The target is TonB from Acetobacteraceae, a member of the protein family that supplies energy to outer-membrane transporters in Gram-negative bacteria. The site is mostly exposed loop, with a short stretch of strand and a little helix alongside.

Target sequence: LRGAAARDGAAESSPGSGSRPGDAASPVLVTNPGFRTRPQPAEYPARALEMGQTGSVTLRALVAPDGETRTTRVHRSSGSSLLDQAALAAVQRWQFRAASVGGRPVHAWVEVQVHFRLQ

The starting design is a three-helix minibinder of 64 residues: SEEEKIMEEIIEEILELVKQGKSEKYVKHQIWSFVRLWLYGESEEVADRKYKKFMKKLKKRLKQ

Structure prediction before any mutation:
Amino acid sequence: LRGAAARDGAAESSPGSGSRPGDAASPVLVTNPGFRTRPQPAEYPARALEMGQTGSVTLRALVAPDGETRTTRVHRSSGSSLLDQAALAAVQRWQFRAASVGGRPVHAWVEVQVHFRLQ
Amino acid sequence: SEEEKIMEEIIEEILELVKQGKSEKYVKHQIWSFVRLWLYGESEEVADRKYKKFMKKLKKRLKQ
């Protein structure tokens, strides 16, 4: 939707009185993020590989409107701290595109999964 | 092409892992991981075509 003032658009007079989706206090959730650069996969930790540990880690990265990641956290553990830490280290280096709502760059939790499997 | 450039970049990274002496299990996982991230969001048809082409190139380079 277009501009605010003269037309009742999404950037209209009211949004500044409270938290709206995409403001810092109310980041939107994104599960299909874009990347600014090709992401590098997590490295399989040597001890996890020796122990045959496998699983998936769900992570969330808080991406600001300028495209910078502010923080990254494990949202759902694999059950292995070795795999969780490897996934976290990888995703912390990934460069996501900023999310937009109606053309406006916004704060977003970007949700991704990192998988560790053998064969 | 952009597809070819990405394939070559991934292949070079895999070859470097082999050169560094990484175990076969590690390298196999990294191949799978690079391809999964590269092909994320592609249709099944496009992903299959790109995967087959990539694996063909990779196998040829690993024999060199």

The binder's second helix lies along the target's loop from Arg38 to Tyr44 and reaches across to target residues His115 to Arg117, while its first helix offers glutamates to target Arg38. Every structure here comes from a prediction model, and every effect reflects that model's assessment of the interface, with nothing measured. Each mutant is made from the best design so far, the incumbent, and compared with it. Edited residues are always the binder's.

The first mutant has glutamine in place of His29 and serine in place of Tyr40. Judged against the incumbent, its predicted hold on the target is far looser. His29 lies against target Tyr44 and Phe116 and hydrogen-bonds to the backbone of target His115, whereas Tyr40 only grazes target Thr31 and Asn32. The model cannot place the mutant reliably. Losing the well-seated histidine ring seems the likelier cause, though the edits are not separated.

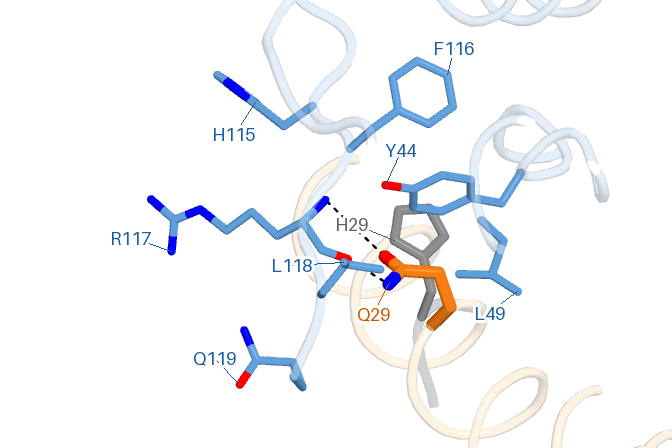
Glutamine in place of His29 near target Tyr44, His115 and Phe116, with the old side chain gray, the new one orange and target residues blue. Throughout, dashed lines are the polar contacts of just the one model drawn; the description keeps to bonds found in a majority of the models.

The next mutant combines glutamine in place of His29, alanine in place of Ile31 and lysine in place of Glu44. In terms of binding, these edits presumably make it far inferior to the incumbent. Again no trustworthy complex emerges. Neither Ile31 nor Glu44 has a regular partner on the target, so suspicion falls on the glutamine shared with the previous mutant.

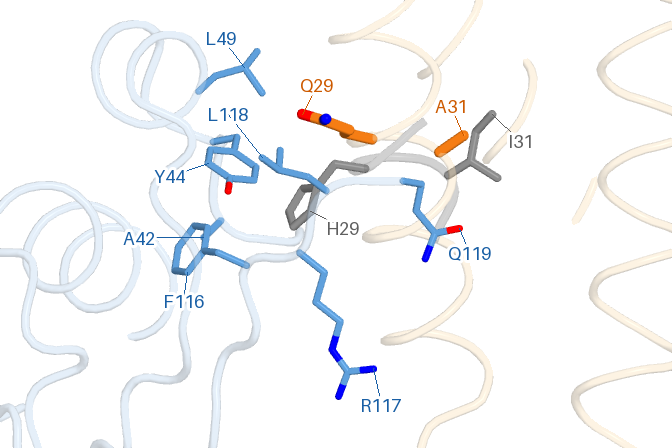
Glutamine in place of His29 and alanine in place of Ile31, with target Ala42, Tyr44 and Phe116.

With valine in place of Ile6 and tyrosine in place of Phe34, predicted binding goes up. Position 6 brushes target Arg38 with either side chain. Tyr34 keeps the ring's contact with target Pro41 and adds a hydrogen bond to target Gln40. A hydroxyl that finds a polar partner without sacrificing any packing is a plausible source of the gain. Both edits pass into the new incumbent.

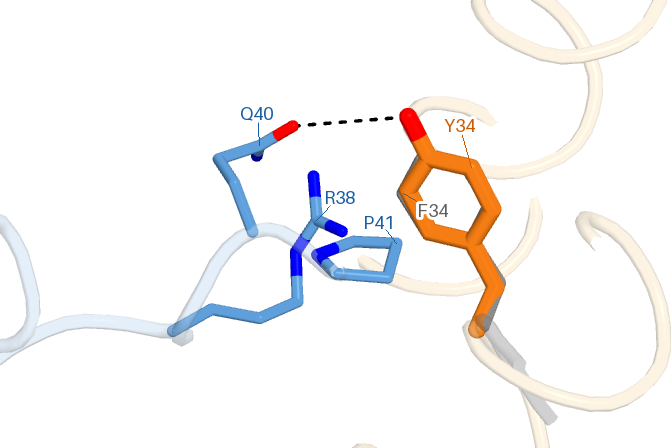
Tyrosine in place of Phe34, with target Arg38, Gln40 and Pro41.

Now take serine in place of Glu9, alanine in place of Ser33 and phenylalanine in place of Leu37. This mutant's computed grip is much looser than the incumbent's, and its position on the target is uncertain. All the edits disturb working residues: Glu9 forms a salt bridge with target Arg38, Ser33 rests on target Pro41, and Leu37 nestles among target Pro39, Pro41 and Trp94. Serine lacks the charge for that bridge, and phenylalanine may be too bulky for leucine's niche.

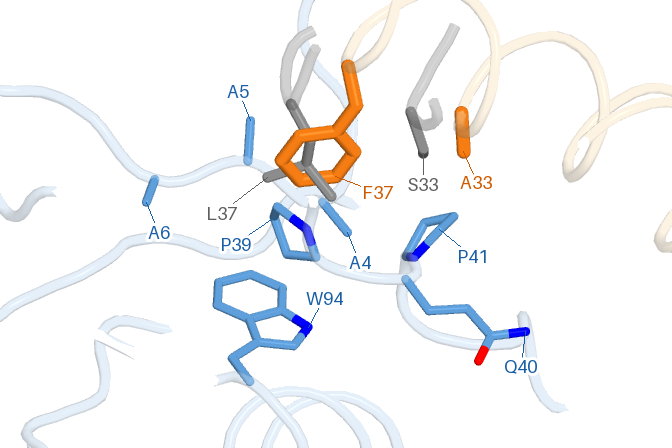
Phenylalanine in place of Leu37 and alanine in place of Ser33, with target Pro39, Pro41 and Trp94.

Asparagine in place of His29, glycine in place of Tyr40 and lysine in place of Glu44 presumably make the binder superior to the incumbent. Asn29 stays against target Tyr44, gives up target Phe116 and hydrogen-bonds to the backbone of target Arg117. Gly40 abandons the packing and hydrogen bonds that the incumbent's tyrosine makes along target Thr31 to Phe35, and Lys44 has no lasting partner.

The binder also shifts. Its Trp38 now leans on target Arg38 and hydrogen-bonds to the backbone of target Pro39, while its Glu13, Trp32 and Tyr34 lose their links to target Arg38, His115 and Gln40, respectively. The gain may belong to this new seating as a whole, and all three edits are carried forward.

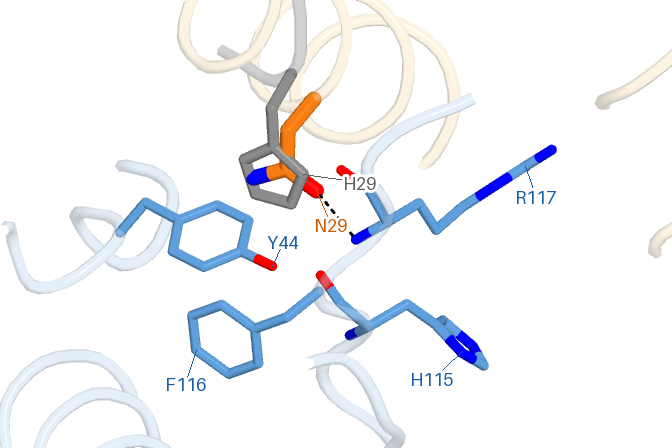
Asparagine in place of His29, with target Tyr44, His115, Phe116 and Arg117.

With glutamine in place of Asn29 and tyrosine in place of Trp38, expected binding drops steeply. The model finds no convincing arrangement to succeed the asparagine's backbone hydrogen bond and the tryptophan's contacts with target Arg38 and Pro39. Glutamine carries the same amide as asparagine, one carbon farther out. Its repeated poor showing suggests that reach matters here as much as polarity.

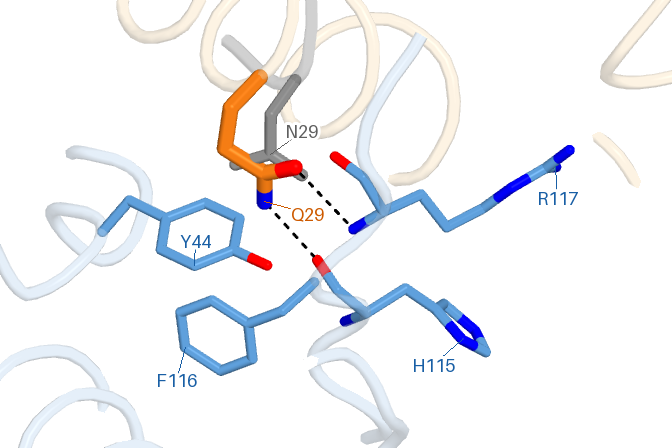
Glutamine in place of Asn29, with target Tyr44, His115, Phe116 and Arg117.

Another mutant brings proline in place of Glu13, arginine in place of Gln30 and isoleucine in place of Val35. Against the incumbent, its modelled hold is looser. Arg30 looks useful, turning a glancing contact into hydrogen bonds with the backbone of target Pro41 and Ala42 and touching target Glu43. However, binder Tyr26 leaves target Tyr44, and binder Asn29 trades target Arg117 for Gln119. Positions 13 and 35 are out of contact, but proline lacks the backbone NH that a helix needs, so Pro13 may unsettle the first helix.

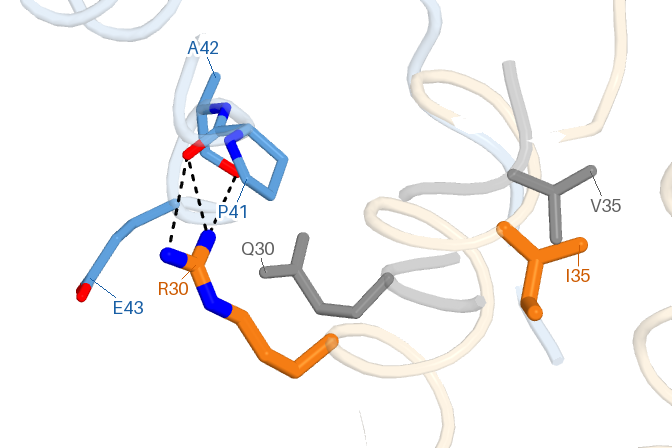
Arginine in place of Gln30 and isoleucine in place of Val35, with target Pro41, Ala42 and Glu43.

Methionine in place of Asn29 and aspartate in place of Trp32 are predicted to leave the binder far inferior to the incumbent. No dependable complex is found. Methionine is long and cannot reproduce the amide's hydrogen bonding. Aspartate might seem a natural partner for target Arg117, but it removes the broad indole face that lies against that residue. Either loss could be responsible.

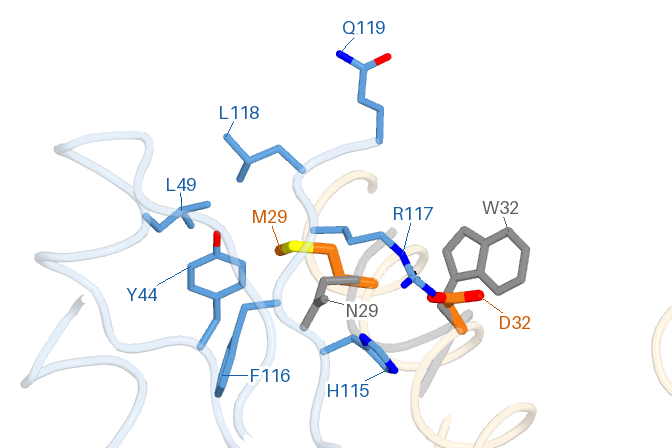
Methionine in place of Asn29 and aspartate in place of Trp32, with target Tyr44, His115 and Arg117.

With alanine in place of Ile31 and tyrosine in place of Trp38, computed binding goes down. The edited positions do little to explain it: position 31 stays off the target, and Tyr38 preserves the tryptophan's contacts with target Arg38 and Pro39. Farther away, binder Tyr26 again leaves target Tyr44, and binder Asn29 swaps its backbone partner from target Arg117 to Gln119. The smaller side chains may let the helix settle differently.

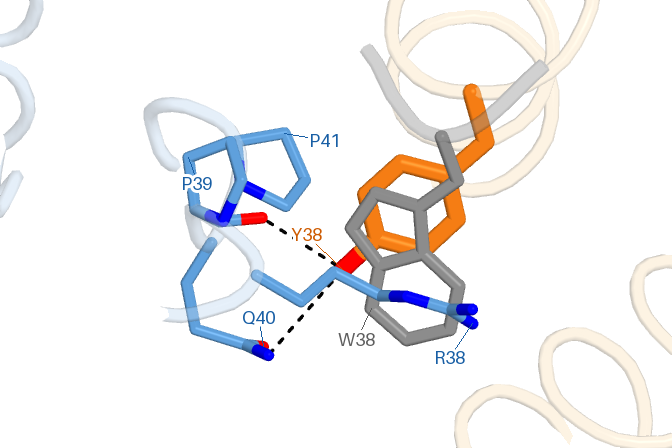
Tyrosine in place of Trp38, with target Arg38, Pro39, Gln40 and Pro41.

Next come isoleucine in place of Val6, arginine in place of Gln30 and tyrosine in place of Arg36. The predicted hold is firmer than the incumbent's. Arg30 again hydrogen-bonds to the backbone of target Pro41 and Ala42, and now forms a salt bridge with target Glu43. Tyr36 lies against target His115 and hydrogen-bonds to it, where arginine only skimmed it. Binder Trp32 and Lys44 also close on that histidine, and binder Tyr34 regains target Gln40.

The restored Ile6 still only brushes target Arg38, so positions 30 and 36 probably matter more, and the earlier setback with Arg30 may reflect its companion edits. This mutant becomes the incumbent.

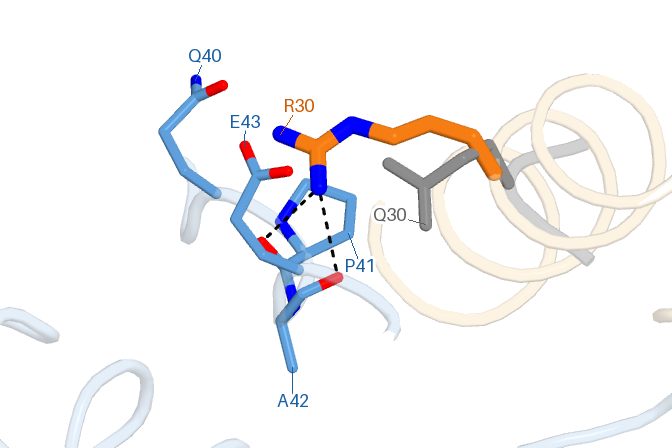
Arginine in place of Gln30, with target Gln40, Pro41, Ala42 and Glu43.

Phenylalanine in place of Ile6, arginine in place of Glu9 and phenylalanine in place of Tyr51 presumably make a far poorer binder than the incumbent. Phe6 loses a faint contact with target Arg38, and Phe51 gains one with target Gln119. The clearest change is at position 9, where the salt bridge to target Arg38 gives way to neighboring positive charges. Their repulsion is the likeliest explanation.

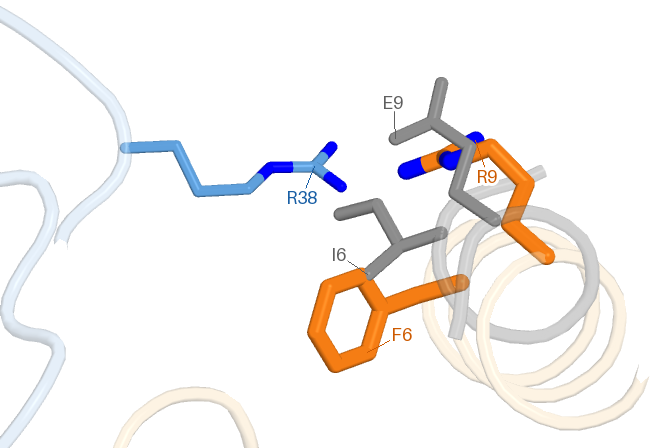
Arginine in place of Glu9 and phenylalanine in place of Ile6, with target Arg38.

With threonine in place of Ile6 and glycine in place of Asp48, predicted binding falls sharply. Thr6 keeps a light touch on target Arg38, but Gly48 erases a salt bridge to target Arg117, and its flexibility may loosen the third helix. Binder Trp38 and Lys44 also lose their contacts. Binder Glu13 recovers its salt bridge to target Arg38, apparently too little to compensate.

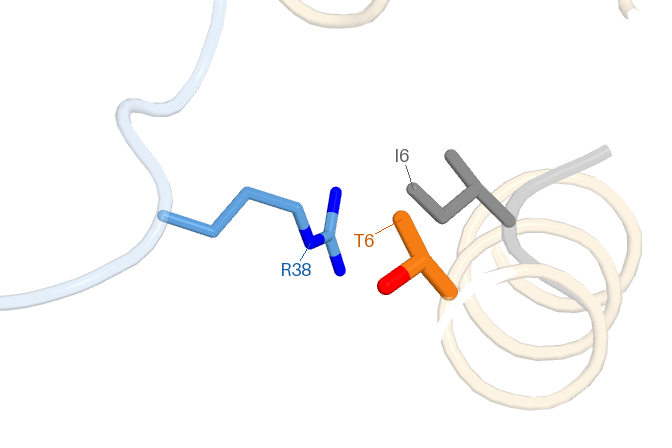
Threonine in place of Ile6, with target Arg38.

Consider asparagine in place of Tyr36, asparagine in place of Leu37 and histidine in place of Lys44. The expected hold is much looser than the incumbent's, and the model cannot settle on a placement. Tyr36 and Lys44 both lie against target His115, and Leu37 covers target Pro39, Pro41 and Trp94. Small polar amides are probably poor substitutes against these rings, although the blame cannot be divided.

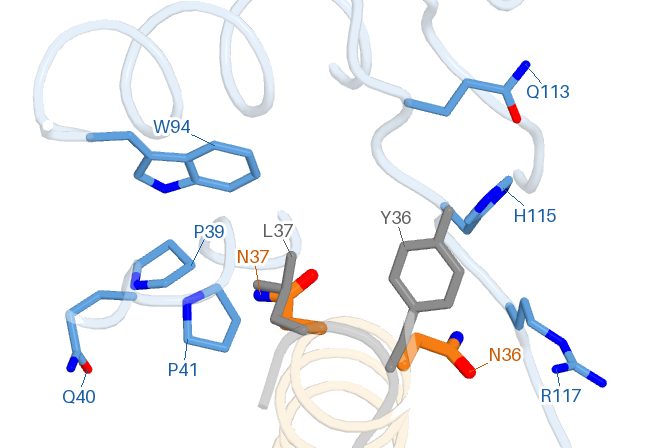
Asparagine in place of Leu37 and of Tyr36, laid onto the earlier design's pose, with target Pro39, Pro41, Trp94 and His115.

Glutamate in place of Lys5, alanine in place of Ile31 and glycine in place of Glu42 are predicted to make the binder superior to the incumbent. The contacts offer little explanation. Positions 5 and 31 stay clear of the target, position 42 goes from grazing target Thr31 to Pro33 to grazing only Asn32, and binder Tyr26 picks up contact with target Glu43. Glycine may ease the binder's loop. All three edits are kept, so Ala31, present earlier in poorer mutants, is at least tolerated here.

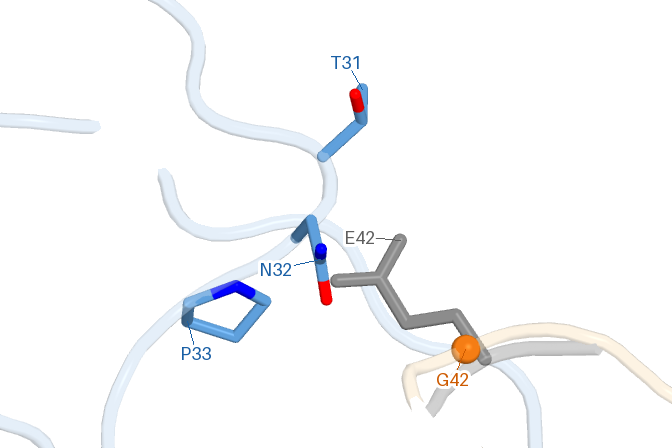
Glycine in place of Glu42, with target Thr31, Asn32 and Pro33.

With tryptophan in place of Lys44 and phenylalanine in place of Tyr51, modelled binding goes far down. Yet Trp44 hydrogen-bonds to target His115 and lies against both it and Arg117, while Phe51 presses closer to target Gln119. Binder Lys28 and Trp32 also meet that glutamine, though binder Tyr26 loses its packing against target Glu43. These contacts do not account for so large a drop, and a busier interface need not be a better one.

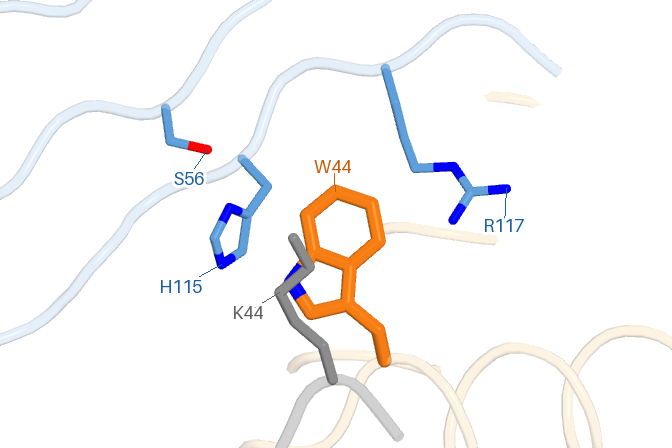
Tryptophan in place of Lys44, with target Ser56, His115 and Arg117.

Another mutant carries tyrosine in place of Arg30, serine in place of Gly41 and arginine in place of Tyr51. Judged against the incumbent, its predicted hold is far looser. Tyr30 still touches target Pro41 and hydrogen-bonds to target Gln40, but forfeits arginine's backbone hydrogen bonds and its salt bridge to target Glu43. Binder Tyr26 also loses Glu43, and binder Tyr34 its bond to Gln40. Ser41 grazes target Asn32 as glycine does, and Arg51 drifts off target Gln119. The dismantled polar network is the most visible cost.

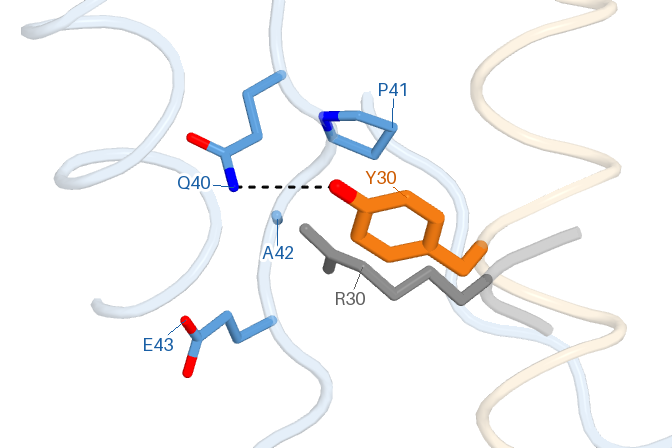
Tyrosine in place of Arg30, with target Gln40, Pro41, Ala42 and Glu43.

The best design overall is therefore the mutant that introduced Glu5, Ala31 and Gly42. It also inherits Asn29, Arg30, Tyr34, Tyr36, Gly40 and Lys44, with position 6 back at isoleucine. It is predicted to bind far better than the starting design, and the model is confident of its interface.

Its sequence is: SEEEEIMEEIIEEILELVKQGKSEKYVKNRAWSYVYLWLGGGSKEVADRKYKKFMKKLKKRLKQ

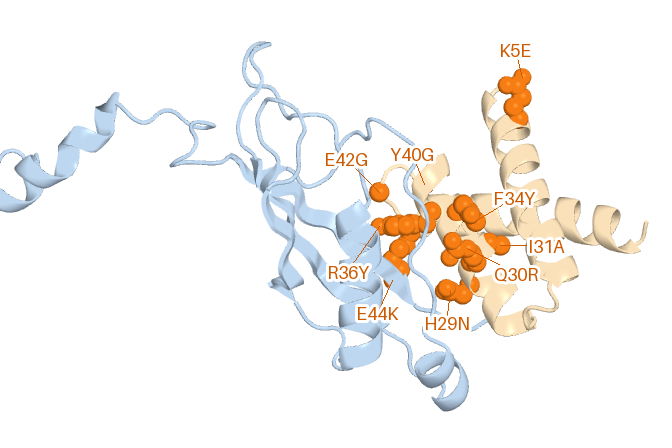
The whole final complex, with the target pale blue, the binder pale orange and side chains that differ from the start as orange spheres.

Because the edits came in groups, what this target wants is inferred from patterns. The predictions favor a second helix that covers target Pro39, Pro41 and Trp94 with leucine at binder position 37, supported at Pro41 by a small Ser33 and by Tyr34, whose hydroxyl reaches target Gln40. They favor tryptophan at 38 against target Arg38, and aromatic rings at 32 and 36, with Lys44, around target His115. Position 29 suits a compact hydrogen-bonding side chain beside target Tyr44, with asparagine in the best design. Complementary charges frame this core: binder Glu9 for target Arg38, binder Arg30 for target Glu43 and the nearby backbone, and binder Asp48 for target Arg117. Glycine is accommodated at loop positions 40 and 42.

The predictions disfavor designs with glutamine or methionine at 29, a positive charge facing target Arg38, proline in the first helix, a bulkier or polar replacement for Leu37, tryptophan at 44, or any of those salt bridges removed. Binder Tyr51 is also best left alone, since every mutant that changes it fares much worse, though always alongside other edits.